Side-chain swaps in an antibody Fv against an ANTAR domain protein

The starting design is an antibody Fv that sits against a mostly helical surface of a Streptomyces ANTAR domain-containing protein, chiefly through its light chain.

Target: MRRATMPHAAQQVTAAASAGDASLVAEVIKLRAENDQLARALSSRAVIDQARGMLMAVAPCSSERAWGLLVDVSQHCNVKLRDVAAALVATTREEELPEQMRRELRRALGRLHDRW

Starting design: VH: QVQLVQSGAEVKKPGASVKVSCKASGYTFTDFILHWVRQAPGQGLEWMGYIHPRDGETKYAQNFQDRVTMTRDTSISTAYMELSRLRSDDTAVYYCARDMFPSHRPQPLDYWGQGTTVTVSS VL: DIVMSQSPSSLSASVGDRVTITCKSSQSVEYLGLGLDRLAWYQQKPGKSPKLLIYWGFLRLSGVPDRFSGSGSGTDFTLTISSLQPEDFATYYCQQTKSPVTFGQGTKLEIK

Backbone model:
Amino acid sequence: MRRATMPHAAQQVTAAASAGDASLVAEVIKLRAENDQLARALSSRAVIDQARGMLMAVAPCSSERAWGLLVDVSQHCNVKLRDVAAALVATTREEELPEQMRRELRRALGRLHDRW
Amino acid sequence: QVQLVQSGAEVKKPGASVKVSCKASGYTFTDFILHWVRQAPGQGLEWMGYIHPRDGETKYAQNFQDRVTMTRDTSISTAYMELSRLRSDDTAVYYCARDMFPSHRPQPLDYWGQGTTVTVSS
Amino acid sequence: DIVMSQSPSSLSASVGDRVTITCKSSQSVEYLGLGLDRLAWYQQKPGKSPKLLIYWGFLRLSGVPDRFSGSGSGTDFTLTISSLQPEDFATYYCQQTKSPVTFGQGTKLEIK
């Protein structure tokens, strides 16, 4: 029985299945938490992919090398990868990349080009 | 090894046309933009335009737009620059040069041809 | 159209000198706000094709001696030779590739 309750008559119908209903409620809570985690992960992936596309065009370089640039800047700035990507994407809206990220991007590009 | 080898020197009269060739080797010809740059005696470098060899798309400097045609033949990895209605002030060394990275936007030029001297005199 | 102005037009210097050549653009050559300048430096010796030295304002091409360095950003750029050698006698050009391509007029470096 789906739980939708709780008029008086519905309480009587669900009383015999109340242990199963508690299990279903716990499962719904768990699934919602998983859905929220997946939604946040997808949002983070979108901005990172946008930043990779920018670096592929600007450097220019392959998608794998663009990923390496993002990781390199993130590690040297001690900033989350998503936040580096968001700062990069923000430059398409006439924002400037933060000074530390600009320095580390220039250094990362130097390291990338030395290996060519 | 990347090489750009240009055709030999030309002597032309005013009003004629000249077509300079640039044969590429040692890389994937269709991946890199090729530029043409000239230099009159005692003068600086003057950008004339580029061609993207994959699709033949060109961009010309405004000063040359009426008189220059850039083409290529991908089967022999060769680019061409033709300049028409020559004048005495078109006397120069003409270079082809390659972008350092494969891109649809101009890049720095890391390989240059040896240059082709074109002399325009009556 | 971005105009590139070099200074000085020519100079003479002795072996071992520190030499500085400047290049100014009429508008920023920075691509987006990324700190990546579409600025290159070339060396040309008499009778020879130009050679790329520095790209993106500061990156030295492989094989270029480390006495050559590039600095600056936006509209103001500098090529520095930290200890001039006899083989550095040449003309030097800056170049922008942001919109679409322009060279500076050149700086002729003569060794005393």

All structures and changes in binding described here come from prediction, not experiment. Numbering runs sequentially along each chain, and antibody residues are marked heavy or light.

In CDR-L1, light Y31, L34 and L36 cover a largely nonpolar patch of target V58, T91, L105 and L109, while light E30 and D37 form salt bridges with target R102 and R106, respectively. Light Y55, W56 and L59 and heavy F101 gather around target H113. This design is the first reference, and swaps carry forward only when a variant outperforms the reference and replaces it.

Round 1 tries heavy Q107->H in CDR-H3, where the glutamine grazes target P60. The swap is predicted to be harmless, but no gain. Histidine only brushes target V58 and P60, probably too lightly to matter.

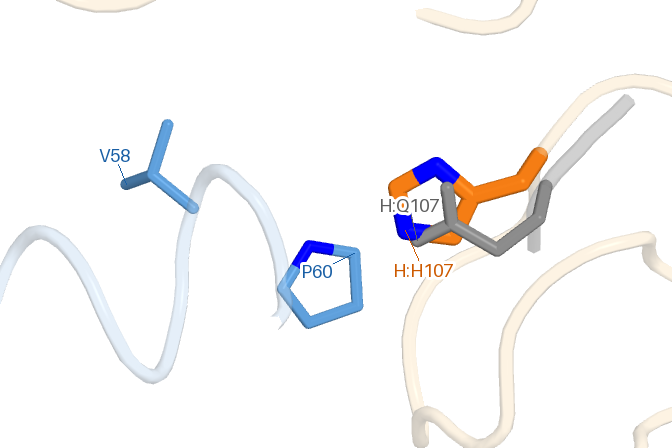
Heavy Q107->H, with the old side chain gray, the new one orange, and target V58 and P60 blue. These views use one predicted model apiece and draw its polar contacts as dashes; the text counts only contacts that most of the models share.

Round 2 combines heavy L34->I/light E30->D/light L36->I. Heavy L34 has no stable target contact, light E30 pairs with target R102, and light L36 rests on target L105 and L109. The variant outperforms in silico and becomes the reference. The shorter acid keeps the salt bridge, and light I36 keeps only target L109. Heavy Q107 settles onto target P60, but several other contacts disappear, so neither the cause of the gain nor the responsible swap is clear.

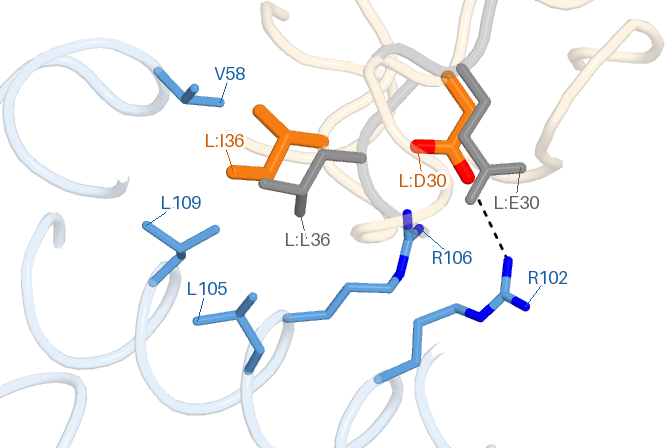
Light L36->I/E30->D near target R102, L105 and L109.

Round 3 makes light G35->L/L59->Q. The glycine backbone hydrogen-bonds to target R106, and the leucine, in CDR-L2, lies against target H113. The pair is predicted to be very harmful. No reliable bound arrangement emerges. A side chain in place of glycine may distort CDR-L1, though this round cannot separate the swaps.

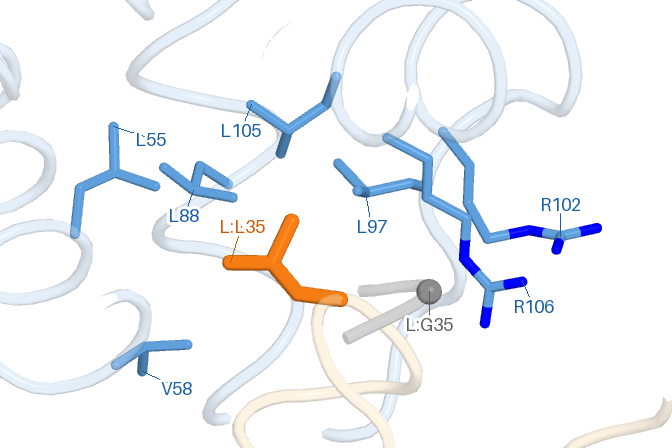
Light G35->L among target L97, R102, L105 and R106.

Round 4 tests heavy F101->V/light G35->W/light Y55->F. The phenylalanine touches target P60, H113 and W116, the glycine bonds to target R106, and the framework tyrosine both contacts and hydrogen-bonds to target H113. This variant underperforms badly in silico and cannot be placed with confidence. Lost aromatic surface, added bulk and a missing hydroxyl could each contribute.

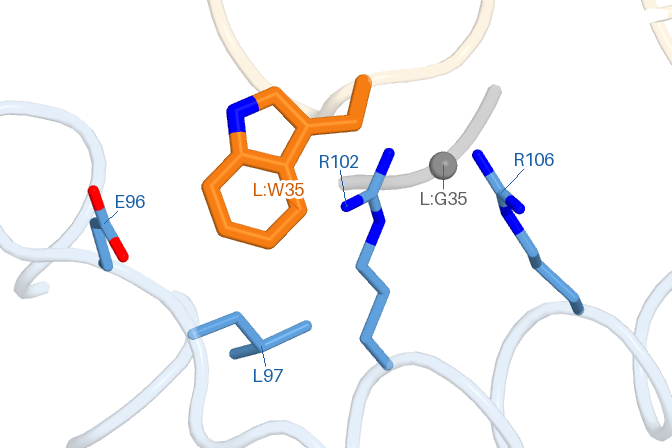
Light G35->W with target E96, L97, R102 and R106.

Round 5 introduces light Y31->L/F58->W/L59->W, at positions touching target V58, R106 and H113, respectively. The set is predicted to be harmful. All three keep their partners, and light W59 also reaches target G110 and D114, but the antibody shifts and light G35 loses its bond to target R106. The larger rings may gain surface at the expense of overall fit.

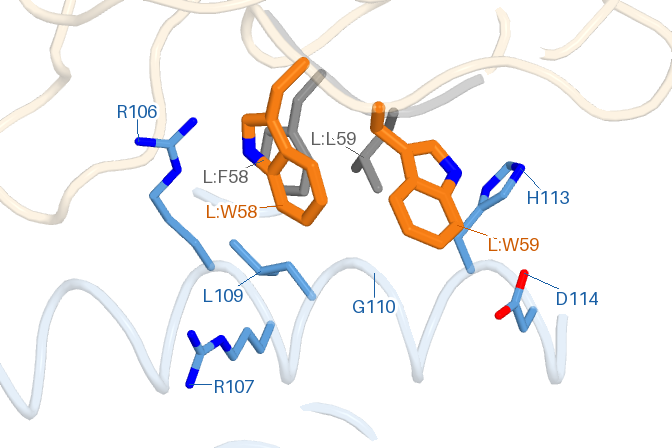
Light F58->W/L59->W beside target R106, G110, H113 and D114.

Round 6 pairs heavy P108->G/light Y31->L. The proline has no lasting target contact, and the tyrosine leans on target V58. The variant runs level with the reference in silico and is not kept. Leucine still covers target V58, suggesting that a ring is optional here and that the tryptophans are the likelier problem in round 5.

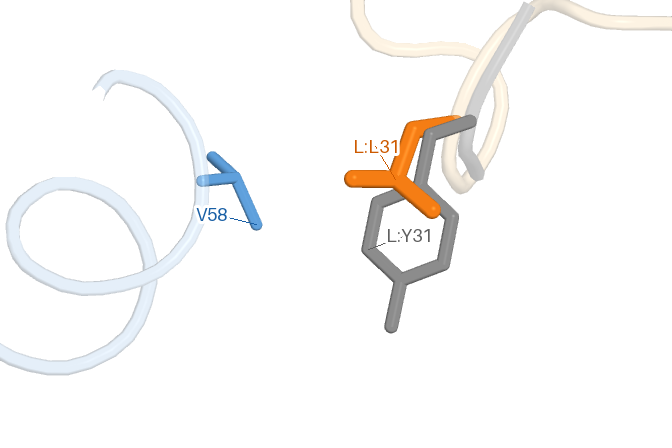
Light Y31->L next to target V58.

Round 7 applies heavy F101->Y/light L34->V/light G35->L. The phenylalanine meets target P60, H113 and W116, the leucine meets target T91, and the glycine bonds to target R106. The combination is predicted to be strongly harmful, leaving no trustworthy pose. Replacement of light G35 is the feature it shares with rounds 3 and 4.

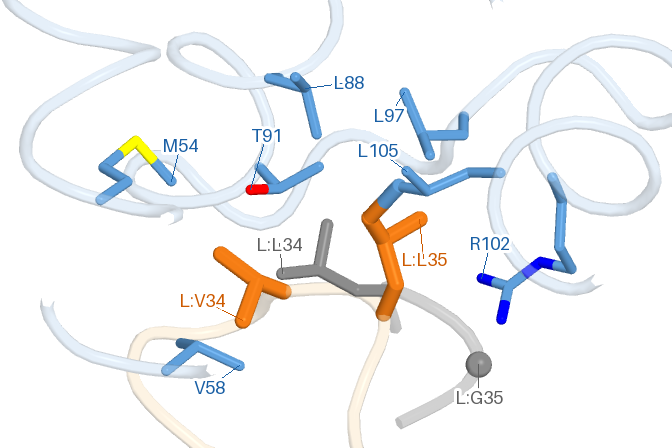
Light L34->V/G35->L near target M54, V58, T91 and L97.

Round 8 makes light G35->W alone, at the glycine whose backbone bonds to target R106. It underperforms severely in silico, again with no dependable pose. This swap is therefore enough to disrupt the modelled complex. Glycine fits tight spaces and allows backbone angles that other residues resist, and either property may be needed here.

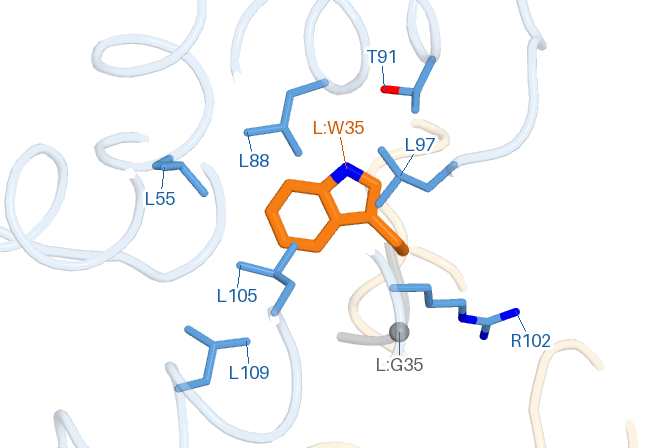
Light G35->W amid target L88, T91, L97 and L105.

Round 9 turns to light R38->Y in CDR-L1. The arginine lies against target V58 and hydrogen-bonds to its backbone. The swap is predicted to be helpful and joins the reference. Tyrosine keeps the hydrogen bond, while light I36 gains contact with target A59, light F58 reaches target G110, and the light G72 backbone bonds to target R106. A stiffer, uncharged donor may seat the light chain better on this arginine-rich target.

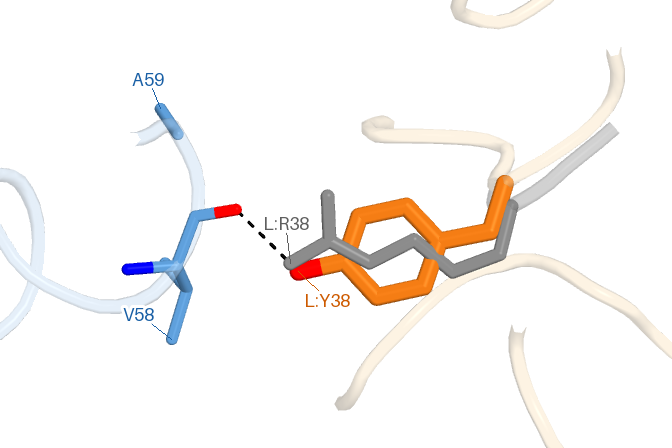
Light R38->Y beside target V58 and A59.

Round 10 tries light L61->V, at a CDR-L2 position with no persistent target contact. The change is predicted to be harmless, and the reference stands. Valine also makes no steady contact, which probably explains the tie.

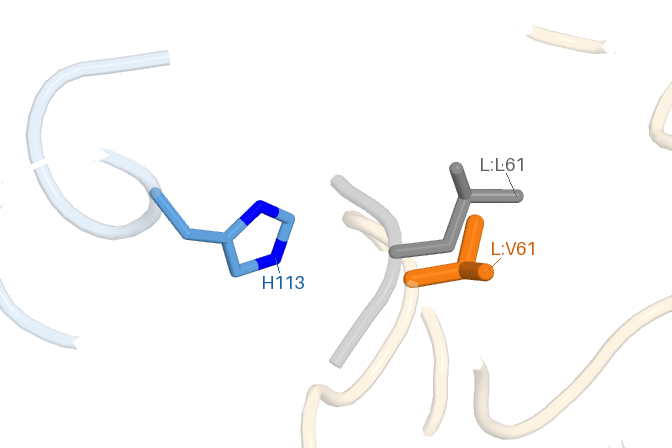
Light L61->V shown with target H113.

Round 11 combines heavy Q107->N/light Y38->F/light L59->W. The old residues engage target P60, the V58 backbone and H113, respectively. The variant underperforms by a wide margin in silico, and its placement is uncertain. Phenylalanine lacks the hydroxyl needed for the bond to target V58, a plausible cost, but the other swaps may share the blame.

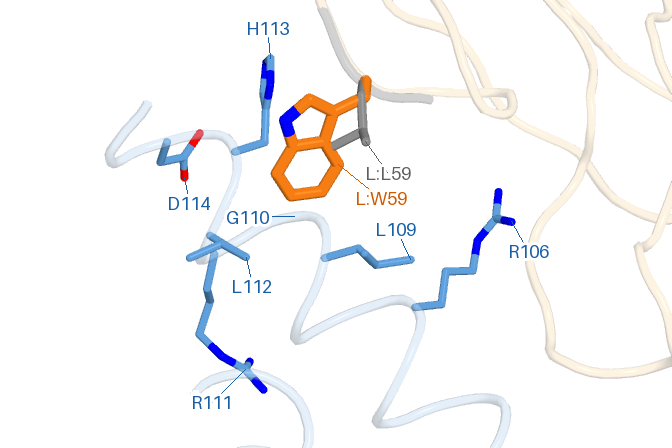
Light L59->W, overlaid on the reference pose, near target G110, H113 and D114.

Round 12 tests light L34->M/Y55->L/F58->W. In the reference, the leucine touches target M54 and T91, the tyrosine bonds to target H113, and the phenylalanine covers target R106 and G110. Together the swaps are predicted to be harmful. Methionine contacts target L88 and T91, tryptophan keeps only target R106, and light L55 loses hold of the target. The salt bridge from light D30 to target R102 also goes. The lost polar contacts may explain the decline, though no swap is isolated.

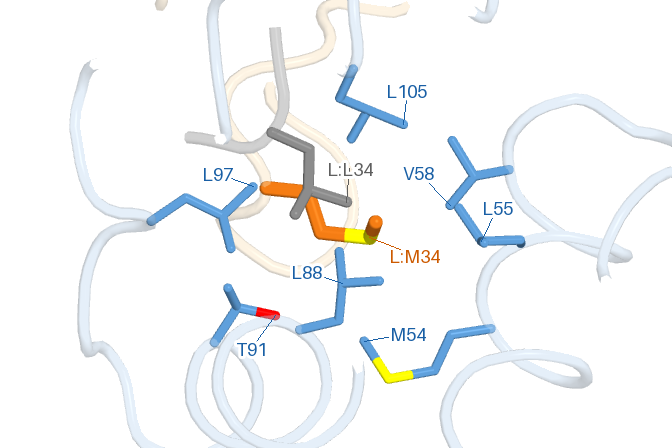
Light L34->M among target M54, L88 and T91.

Round 13 makes heavy Q107->V/light L34->M/light G35->E. The glutamine rests on target P60, the leucine on target M54 and T91, and the glycine bonds to target R106. The result underperforms heavily in silico, with no credible pose. An acid might seem suited to the nearby target arginines, but the outcome fits a need for glycine at light 35.

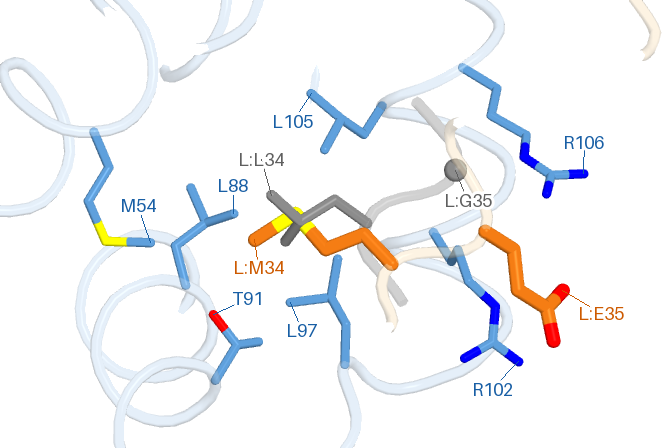
Light L34->M/G35->E with target M54, T91, R102 and R106.

Round 14 pairs heavy L109->M/light Y31->I. The leucine, in CDR-H3, has no stable target contact, and the tyrosine sits on target V58. The pair outperforms in silico and is carried forward. Isoleucine keeps target V58, light L32 gains target T92, and heavy F101 picks up target W116, although the contacts added in round 9 fade. A compact branched side chain may let CDR-L1 settle differently, or methionine may help indirectly.

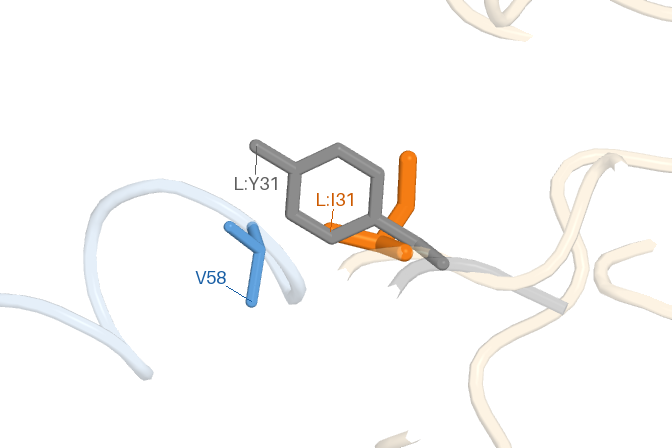
Light Y31->I against target V58.

Round 15 introduces light G35->F/Y38->L, where the old residues hydrogen-bond to target R106 and the V58 backbone, respectively. The swaps are predicted to be highly harmful, and no convincing complex forms in the model. Both are suspect, since one replaces the glycine and the other removes a side-chain hydrogen-bond donor.

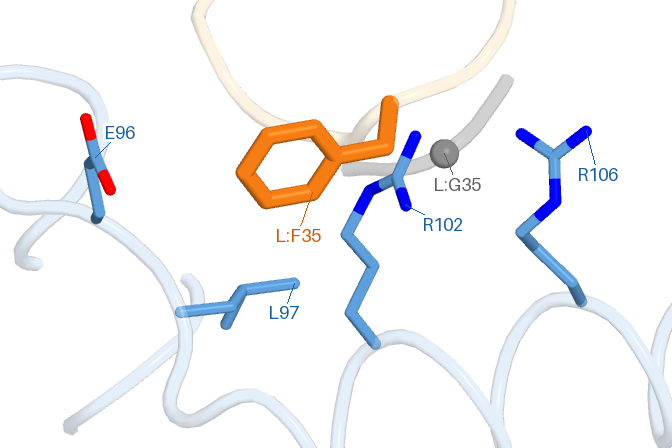
Light G35->F near target E96, L97, R102 and R106.

Round 16 applies light G33->R/D37->S/L59->S. The glycine skims target L97 and R102, the aspartate pairs with target R106, and the leucine contacts target H113. The variant greatly underperforms in silico. Arginine forms salt bridges with target E94 and E96, but the antibody shifts, neither serine keeps the old contact, and heavy S103 and Q107 leave target P60. The new charge pairs apparently cannot make up for these losses.

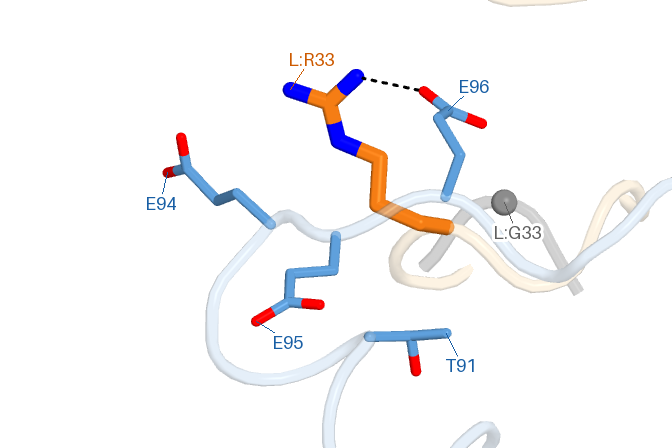
Light G33->R beside target T91, E94, E95 and E96.

Round 17 tries heavy Q107->P, where the glutamine lies against target P60. The swap is predicted to be harmful. Proline makes no lasting contact, and heavy S103 also loses target P60. Since histidine is tolerated here in round 1, the likely cause is proline's constraint on the CDR-H3 backbone.

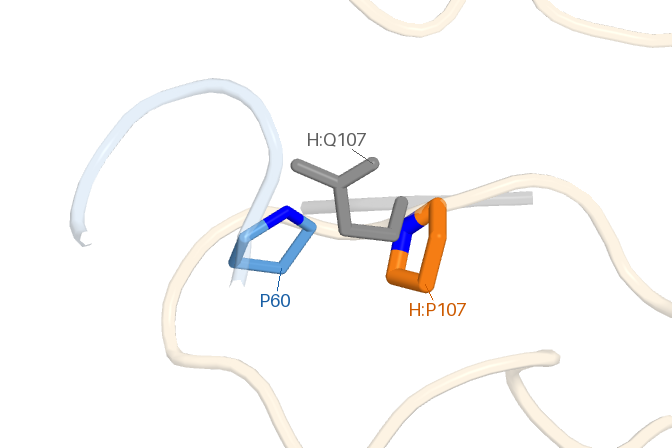
Heavy Q107->P next to target P60.

The best design is the reference from round 14, carrying heavy L34->I/L109->M and light E30->D/Y31->I/L36->I/R38->Y. It far outperforms the start in silico, and its interface is modelled with moderate confidence.

Final design: VH: QVQLVQSGAEVKKPGASVKVSCKASGYTFTDFIIHWVRQAPGQGLEWMGYIHPRDGETKYAQNFQDRVTMTRDTSISTAYMELSRLRSDDTAVYYCARDMFPSHRPQPMDYWGQGTTVTVSS VL: DIVMSQSPSSLSASVGDRVTITCKSSQSVDILGLGIDYLAWYQQKPGKSPKLLIYWGFLRLSGVPDRFSGSGSGTDFTLTISSLQPEDFATYYCQQTKSPVTFGQGTKLEIK

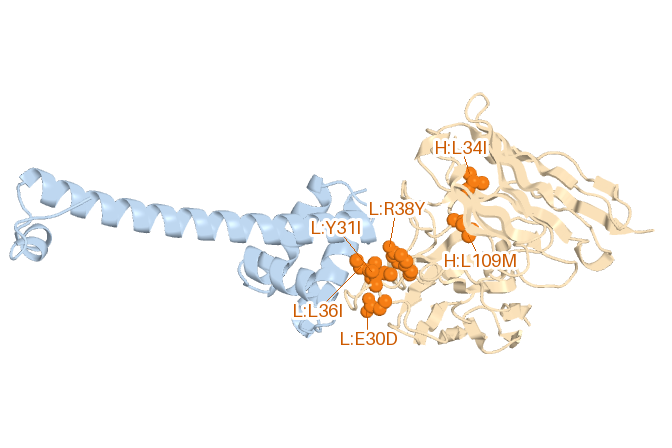
The final complex, with the target pale blue, the antibody pale orange, and side chains that differ from the start as orange spheres.

Against this target, the predictions favor a CDR-L1 with aliphatic side chains at light 31, 32, 34 and 36 to cover target V58, T92, T91 and L109. They favor glycine at light 35 and an acid at light 37 to hold target R106, and tyrosine at light 38 to bond to the target V58 backbone. Around target H113 they retain light Y55 and L59, with light F58 on target R106, and light W56 and heavy F101, S103 and Q107 around target P60.

Above all, the predictions argue against replacing light G35, and they also disfavor proline at heavy 107. With less certainty, because these swaps come in groups, they discourage tryptophan at light 58 or 59 and removal of the polar groups at light 37, 38 or 55.